# Tuning a minibinder against a Nocardia protein

The surface covered by this binder was a largely nonpolar patch of strands and loops on a carboxypeptidase regulatory-like domain-containing protein from Nocardia. Leucines, a valine and a proline offered hydrophobic side chains to pack against, while several glycines left the backbone within reach. The binder was an 83-residue helical minibinder.

Target sequence: MRRTLFTASILTGLALTPGLAAAQGLGQVTIQVQASTLGTNFPVTGLTTTVTPCSGGKPVASATTGPKGTATALVGLGCYRVKATAVPAGCSLDGNPTTQVVALPGSSPRATYHVRCA

Starting binder sequence: SSEEEARRLFRRLFEEFEREVEREVKRQGLKISRDKFRSIVDHVYYASWKYFRSRGVKDVEKKFKKYRKGFSEVVIALVEQQQ

Folding the sequences together gives this model.
Amino acid sequence: MRRTLFTASILTGLALTPGLAAAQGLGQVTIQVQASTLGTNFPVTGLTTTVTPCSGGKPVASATTGPKGTATALVGLGCYRVKATAVPAGCSLDGNPTTQVVALPGSSPRATYHVRCA
Amino acid sequence: SSEEEARRLFRRLFEEFEREVEREVKRQGLKISRDKFRSIVDHVYYASWKYFRSRGVKDVEKKFKKYRKGFSEVVIALVEQQQ
């Protein structure tokens, strides 16, 4: 009889995973930022991005990668430019600092950055 | 079913929206083939319906109108990427 409790937990637990209750509205999209070392693919902490509408204007969000080399930003539907604005000391950004992403309903667009660290 | 009725309404709203966004694309001087434009709009429709259905099918027309501007921005951005 003790095994019936874990079945109910599975159903309840899924309500709290990627379907994040805070991002439930049609007008909210999570942008994923990922940073890793070029070639070796180790996670990079401390890469900072800003998120600006493609139309220009003020940044609407900012995200800095944590220990897993990831960060998130919550934005409305639309087009955004994600720009890497800072990298950790001893590192340099490889390639274009700006990634254009489109925030579609139900999507989780990803901006990926590679760095070279000494 | 109420979901099927909501889907048909959402599809009709998106068909009208497609015509309106096409006029905006032309007004902005953007160039795109009819086939590519329709493919973009269908993609946005399909993604939006899947997301909307997962949140419940109530008040579809009101929700569509609320997010219409966002839908337009997404379509135009995708059209610009084809330039």

Nothing was tested at the bench: all structures and effects on binding were a model's predictions.

The starting design met the target with its second and third helices. On helix 2, V44 rested on target L104, and F52 on target L26. Binder Y51 lay against target L26, P105 and G106 and hydrogen-bonded to the backbone of G25 and L26, while binder R55 bonded to the backbone of target Q24. On helix 3, Y67 covered target L26, G27 and L77, and F71 also touched L77. Farther along, binder V74 met target G78, V102 and L104, binder A77 met target C79, and binder L78 met target V102.

A script chose the mutations. Each mutant was built on and compared with the best design so far, called the current lead.

Mutant 1. V44F and R55H together ranked far worse than the starting design. Both sat on helix 2, where the valine had touched target L104 and the arginine had reached the backbone of target Q24. The mutant could not be placed reliably on the target. Phenylalanine may have been too bulky, or histidine a poor substitute for the long, flexible arginine, but the two effects could not be separated.

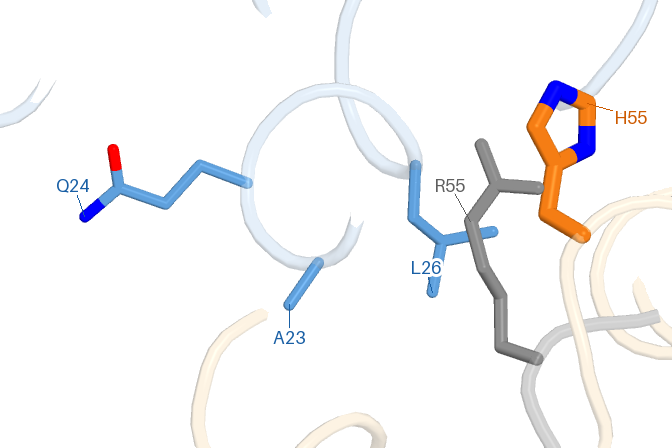
R55H near target A23, Q24 and L26, with the old side chain in gray, the new one in orange and target residues in blue. These views use one predicted model apiece and draw its polar contacts as dashes; some don't hold up in repeat predictions, and the text doesn't count them.

Mutant 2. A47L, on helix 2, ranked about the same and was not kept. The alanine had only grazed target P105, whereas the longer leucine packed against target L104. Pairing two leucines made chemical sense, yet the added contact brought no clear benefit.

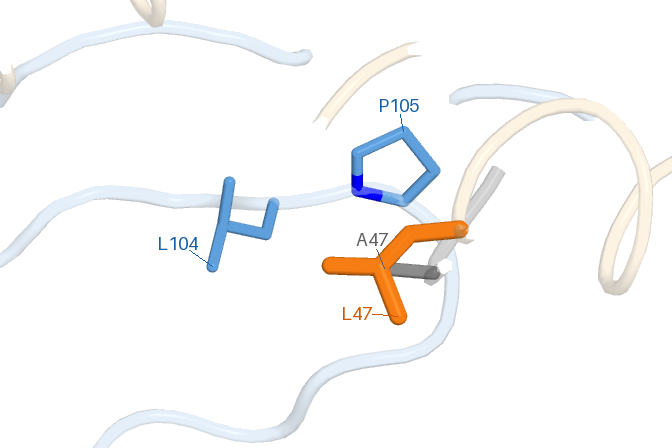
A47L beside target L104 and P105.

Mutant 3. Q81V underperformed in silico. Near the end of helix 3, the glutamine had made only glancing contact with target Q100 and V102, and with valine the model found no convincing arrangement of the complex. Such light contacts did not explain the loss, though valine's weaker preference for helices may have contributed.

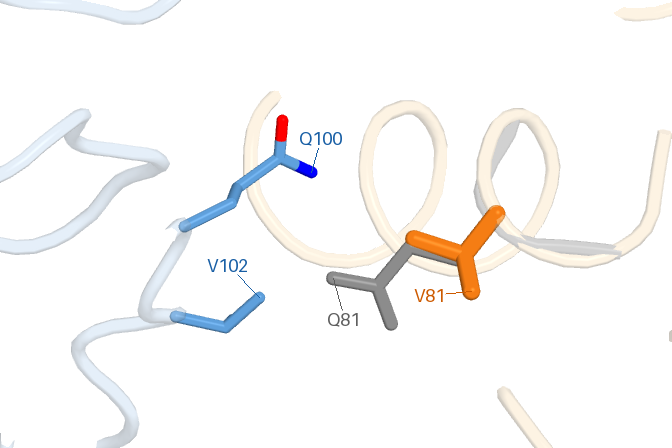
Q81V laid onto the earlier design's pose, with target Q100 and V102.

Mutant 4. With G70F, predicted affinity was far lower. This helix 3 glycine had just brushed target L77, and the mutant had no dependable binding pose. A large ring in a place that had held no side chain may have kept the helix from settling against the target.

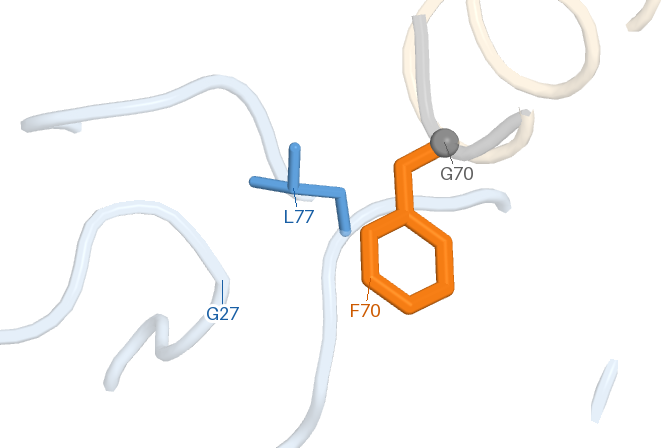
G70F superimposed on the earlier design's pose, near target G27 and L77.

Mutant 5. Y67N ranked far better and became the current lead. The helix 3 tyrosine had spread across target L26, G27 and L77, while the small, polar asparagine touched only L77. Less contact thus went with a better result. One possible reading was that the ring had crowded the target loop around L26, and that removing it let the binder sit more comfortably.

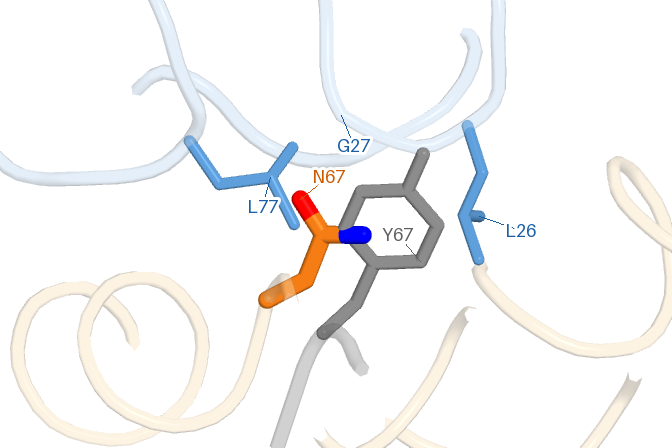
Y67N with target L26, G27 and L77.

Mutant 6. Combining Y51Q with E73T was expected to hurt binding badly. In the current lead, Y51 on helix 2 hydrogen-bonded to the backbone of target Q24 and lay against G25, L26, P105 and G106, while E73 on helix 3 rested on target G78. The mutant's placement was too uncertain to read new contacts from. Either the change from ring to neutral amide or the change from glutamate to a short, branched threonine could have been responsible.

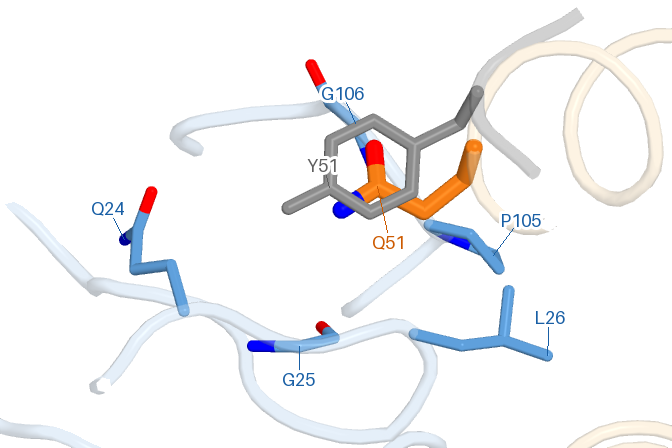
Y51Q laid onto the earlier design's pose, among target Q24, G25, L26, P105 and G106.

Mutant 7. Y51E outperformed the current lead in silico and was carried forward with Y67N. Glutamate kept the packing against target P105 and G106 but gave up G25, L26 and the hydrogen bond to Q24. Once again, a tyrosine against that loop proved dispensable, perhaps because a slimmer, flexible side chain fitted more easily. Loss of the ring alone was therefore unlikely to explain mutant 6, which differed from this design in both the charge at 51 and the threonine at 73.

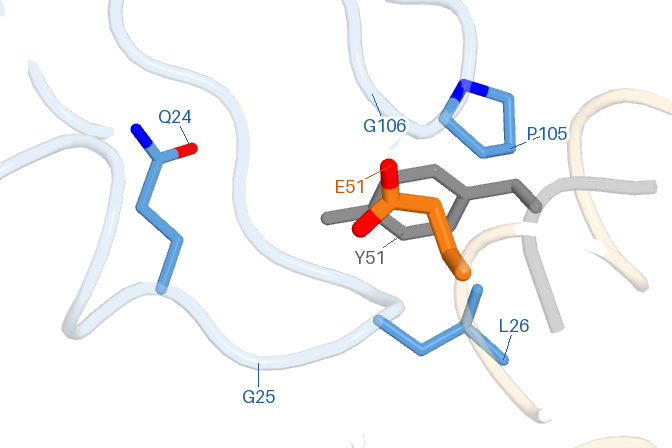
Y51E among target Q24, G25, L26, P105 and G106.

Mutant 8. K63L plus V74I gave a higher predicted affinity, and both helix 3 mutations joined the current lead. Isoleucine kept the valine's contacts with target L77, G78, V102 and L104 and also reached A103. The lysine had skimmed target L26, whereas its replacement made no lasting contact with the target. Elsewhere, binder V57 gained contact with target L26, and binder E73 formed a hydrogen bond to the backbone of target C79. Fuller packing by isoleucine's extra carbon was a plausible cause, but neither mutation was tested alone.

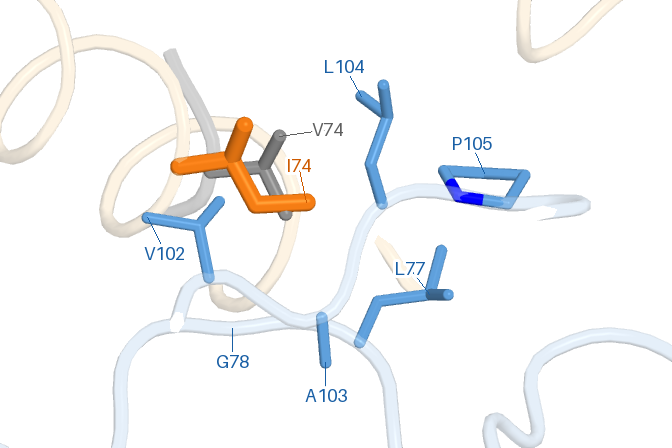
V74I with target L77, G78, V102, A103, L104 and P105.

Mutant 9. S48Y ranked far lower. The small helix 2 serine had rested on target P105, and the tyrosine extended to L77 and L104 as well. However, the binder shifted, separating its E51 from target G106, its V57 from target L26 and its N67 from target L77. The ring seemed to win its own contacts by prying apart others.

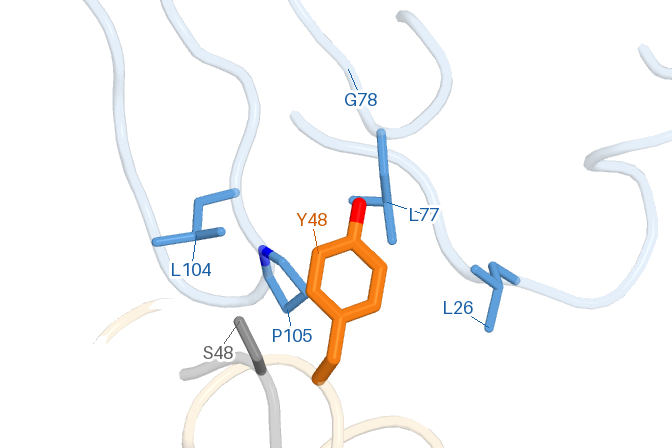
S48Y with target L26, L77, G78, L104 and P105.

Mutant 10. A47L, now tried on the newer lead, left the ranking essentially unchanged and was set aside. By this stage the alanine already touched target L104, and leucine added P105. Meanwhile binder H43 and V44 lost contact with target L104, and binder S48 with target P105. The larger side chain appeared to take over its neighbors' work without adding to it.

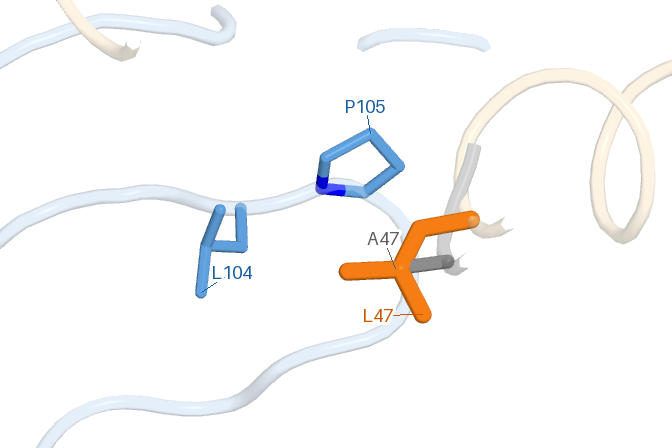
A47L next to target L104 and P105.

Mutant 11. R68K made no appreciable difference to predicted affinity, so the current lead stood. Neither side chain at this helix 3 position held a steady contact with the target, and the swap preserved the positive charge, both consistent with a neutral result.

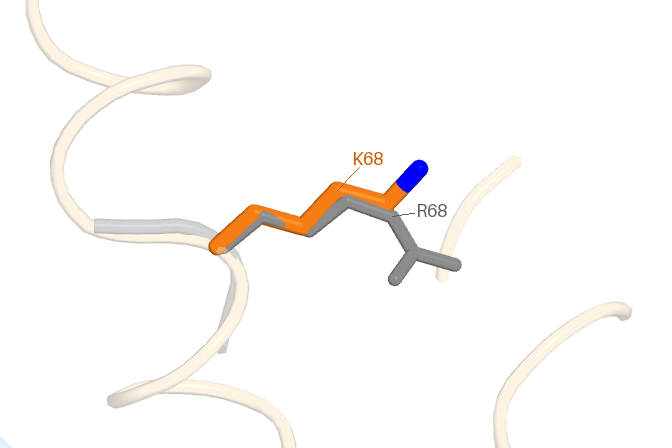
R68K, with no target residue near enough to be drawn.

Mutant 12. N67D with I74V underperformed by a wide margin in silico. Aspartate kept target L77 and added both packing and a backbone hydrogen bond with target L26. Valine held on to target G78 and V102 but lost L77, A103 and L104. Binder R55 gained a bond to the backbone of target G25, while binder S48 and V57 came away from target P105 and L26, respectively. The new hydrogen bonds evidently did not rescue the design. Thinner packing at 74, a charge beside the target's leucines at 67, or both may have caused the drop.

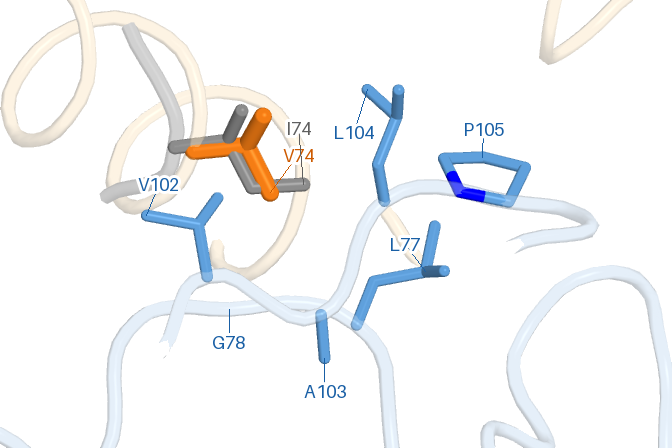
I74V with target L77, G78, V102, A103, L104 and P105.

Mutant 13. The helix 2 pair V44K and R55K ranked far worse. Valine had packed against target L104 and arginine against target L26, and the model could not settle on a pose for the mutant. Placing a charge against L104 looked like the harsher change, since R55K kept a long, positive side chain, but the pairing left that unproven.

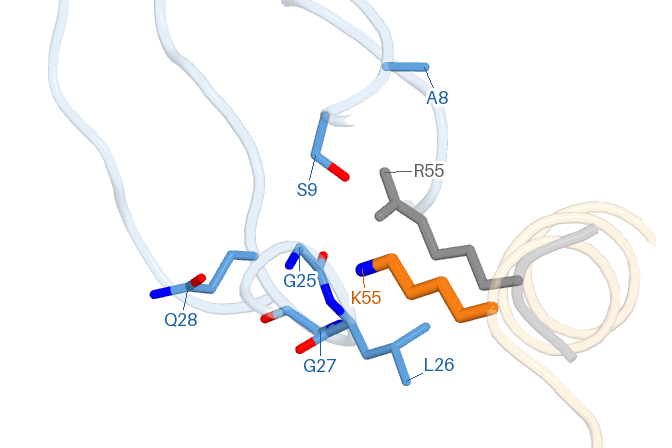
R55K laid onto the earlier design's pose, with target A8, S9, G25, L26, G27 and Q28.

Mutant 14. R55L was expected neither to help nor to hurt, and it was not adopted. Leucine lay against target L26 as arginine had, although binder V57, in the adjoining loop, lost its contact with that residue. This suggested that nonpolar packing was enough at position 55 and that the positive charge was not essential.

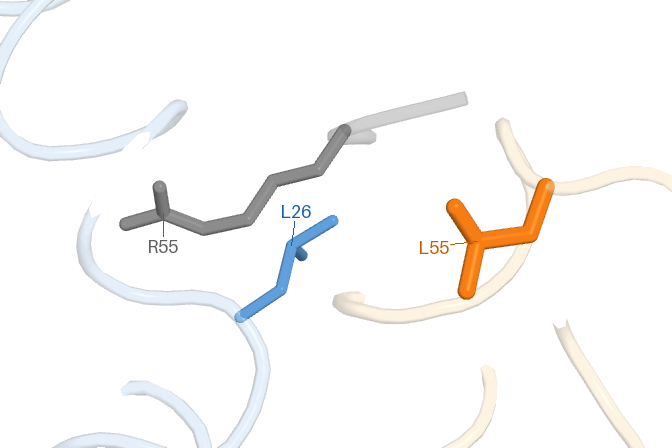
R55L beside target L26, with the old binder laid onto the new pose.

Mutant 15. H43Y ranked level with the current lead, which stayed in place. Both rings packed against target L104 from helix 2, and binder F52 picked up a contact with target P105. The position seemed to have room for the larger ring without rewarding it.

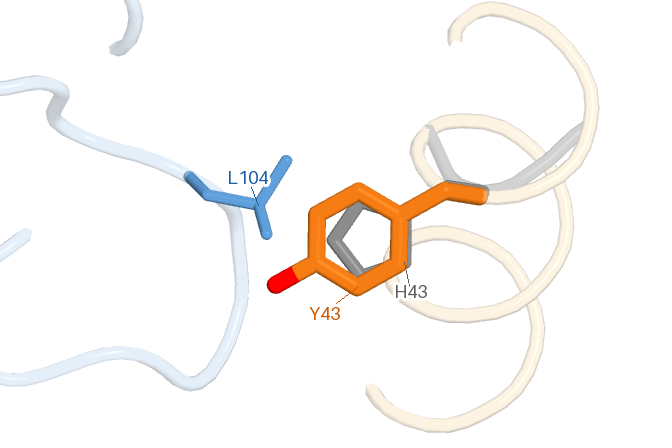
H43Y against target L104.

Mutant 16. With K36E and R55L together, predicted affinity stayed about the same, and neither was kept. Position 36 on helix 2 had no persistent target contact as lysine or glutamate, which probably explained why reversing its charge mattered so little. Leucine at 55 behaved as it had alone, touching target L26 while binder V57 let go.

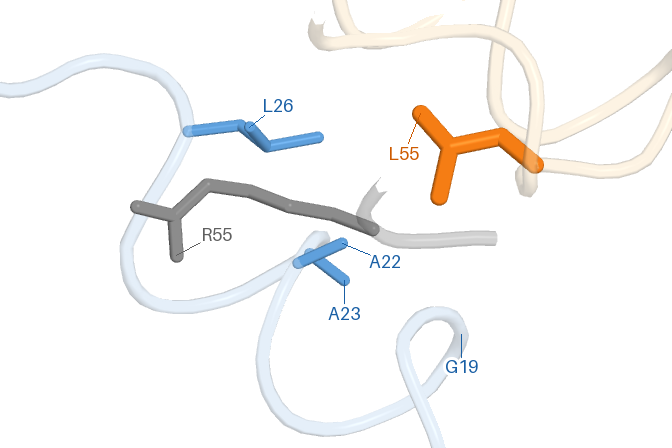
R55L with target G19, A22, A23 and L26, the old binder superimposed on the new pose.

The best design overall was mutant 8, which carried Y51E, K63L, Y67N and V74I. It ranked far better than the starting design, and its interface was predicted with confidence.

Final binder sequence: SSEEEARRLFRRLFEEFEREVEREVKRQGLKISRDKFRSIVDHVYYASWKEFRSRGVKDVEKLFKKNRKGFSEIVIALVEQQQ

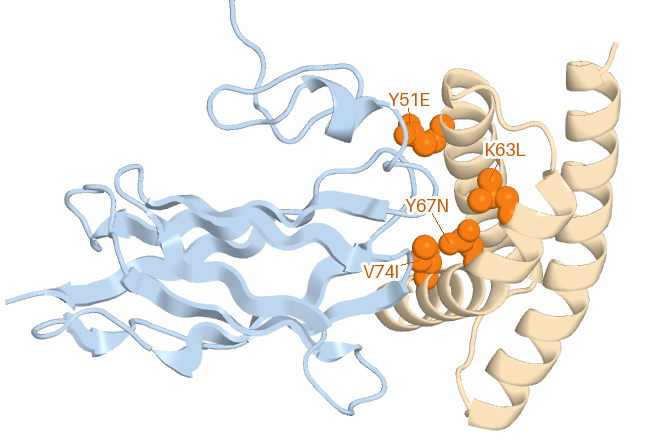
The whole final complex, with the target in pale blue, the binder in pale orange and the side chains that differ from the start as orange spheres.

Taken together, the predictions favored close nonpolar packing on the target's L77, V102 and L104. Binder position 74 bridged these residues, and the best design had isoleucine there, although that residue was never compared with valine in isolation. Around it on helix 3, N67 and F71 met target L77, A77 met target C79, and E73 lay on target G78 while bonding to the backbone of C79. On helix 2, H43, V44 and A47 gathered around target L104, with S48 and E51 on target P105. Binder R55 and V57 covered target L26.

At binder positions 51 and 67, the model preferred glutamate and asparagine, respectively, to tyrosines lying against the target's L26 loop. It tolerated tyrosine at 43 and leucine at 47 or 55, and was indifferent to the swaps tried at 36 and 68. It disfavored large rings in place of the small S48 and G70, as well as valine at 81. Phenylalanine or lysine at 44, aspartate at 67 and threonine at 73 also deserved caution, though each was seen only alongside a second mutation. On this surface, the predictions favored side chains that fitted without displacing their neighbors, and extra contacts or hydrogen bonds alone were a poor guide to a better design.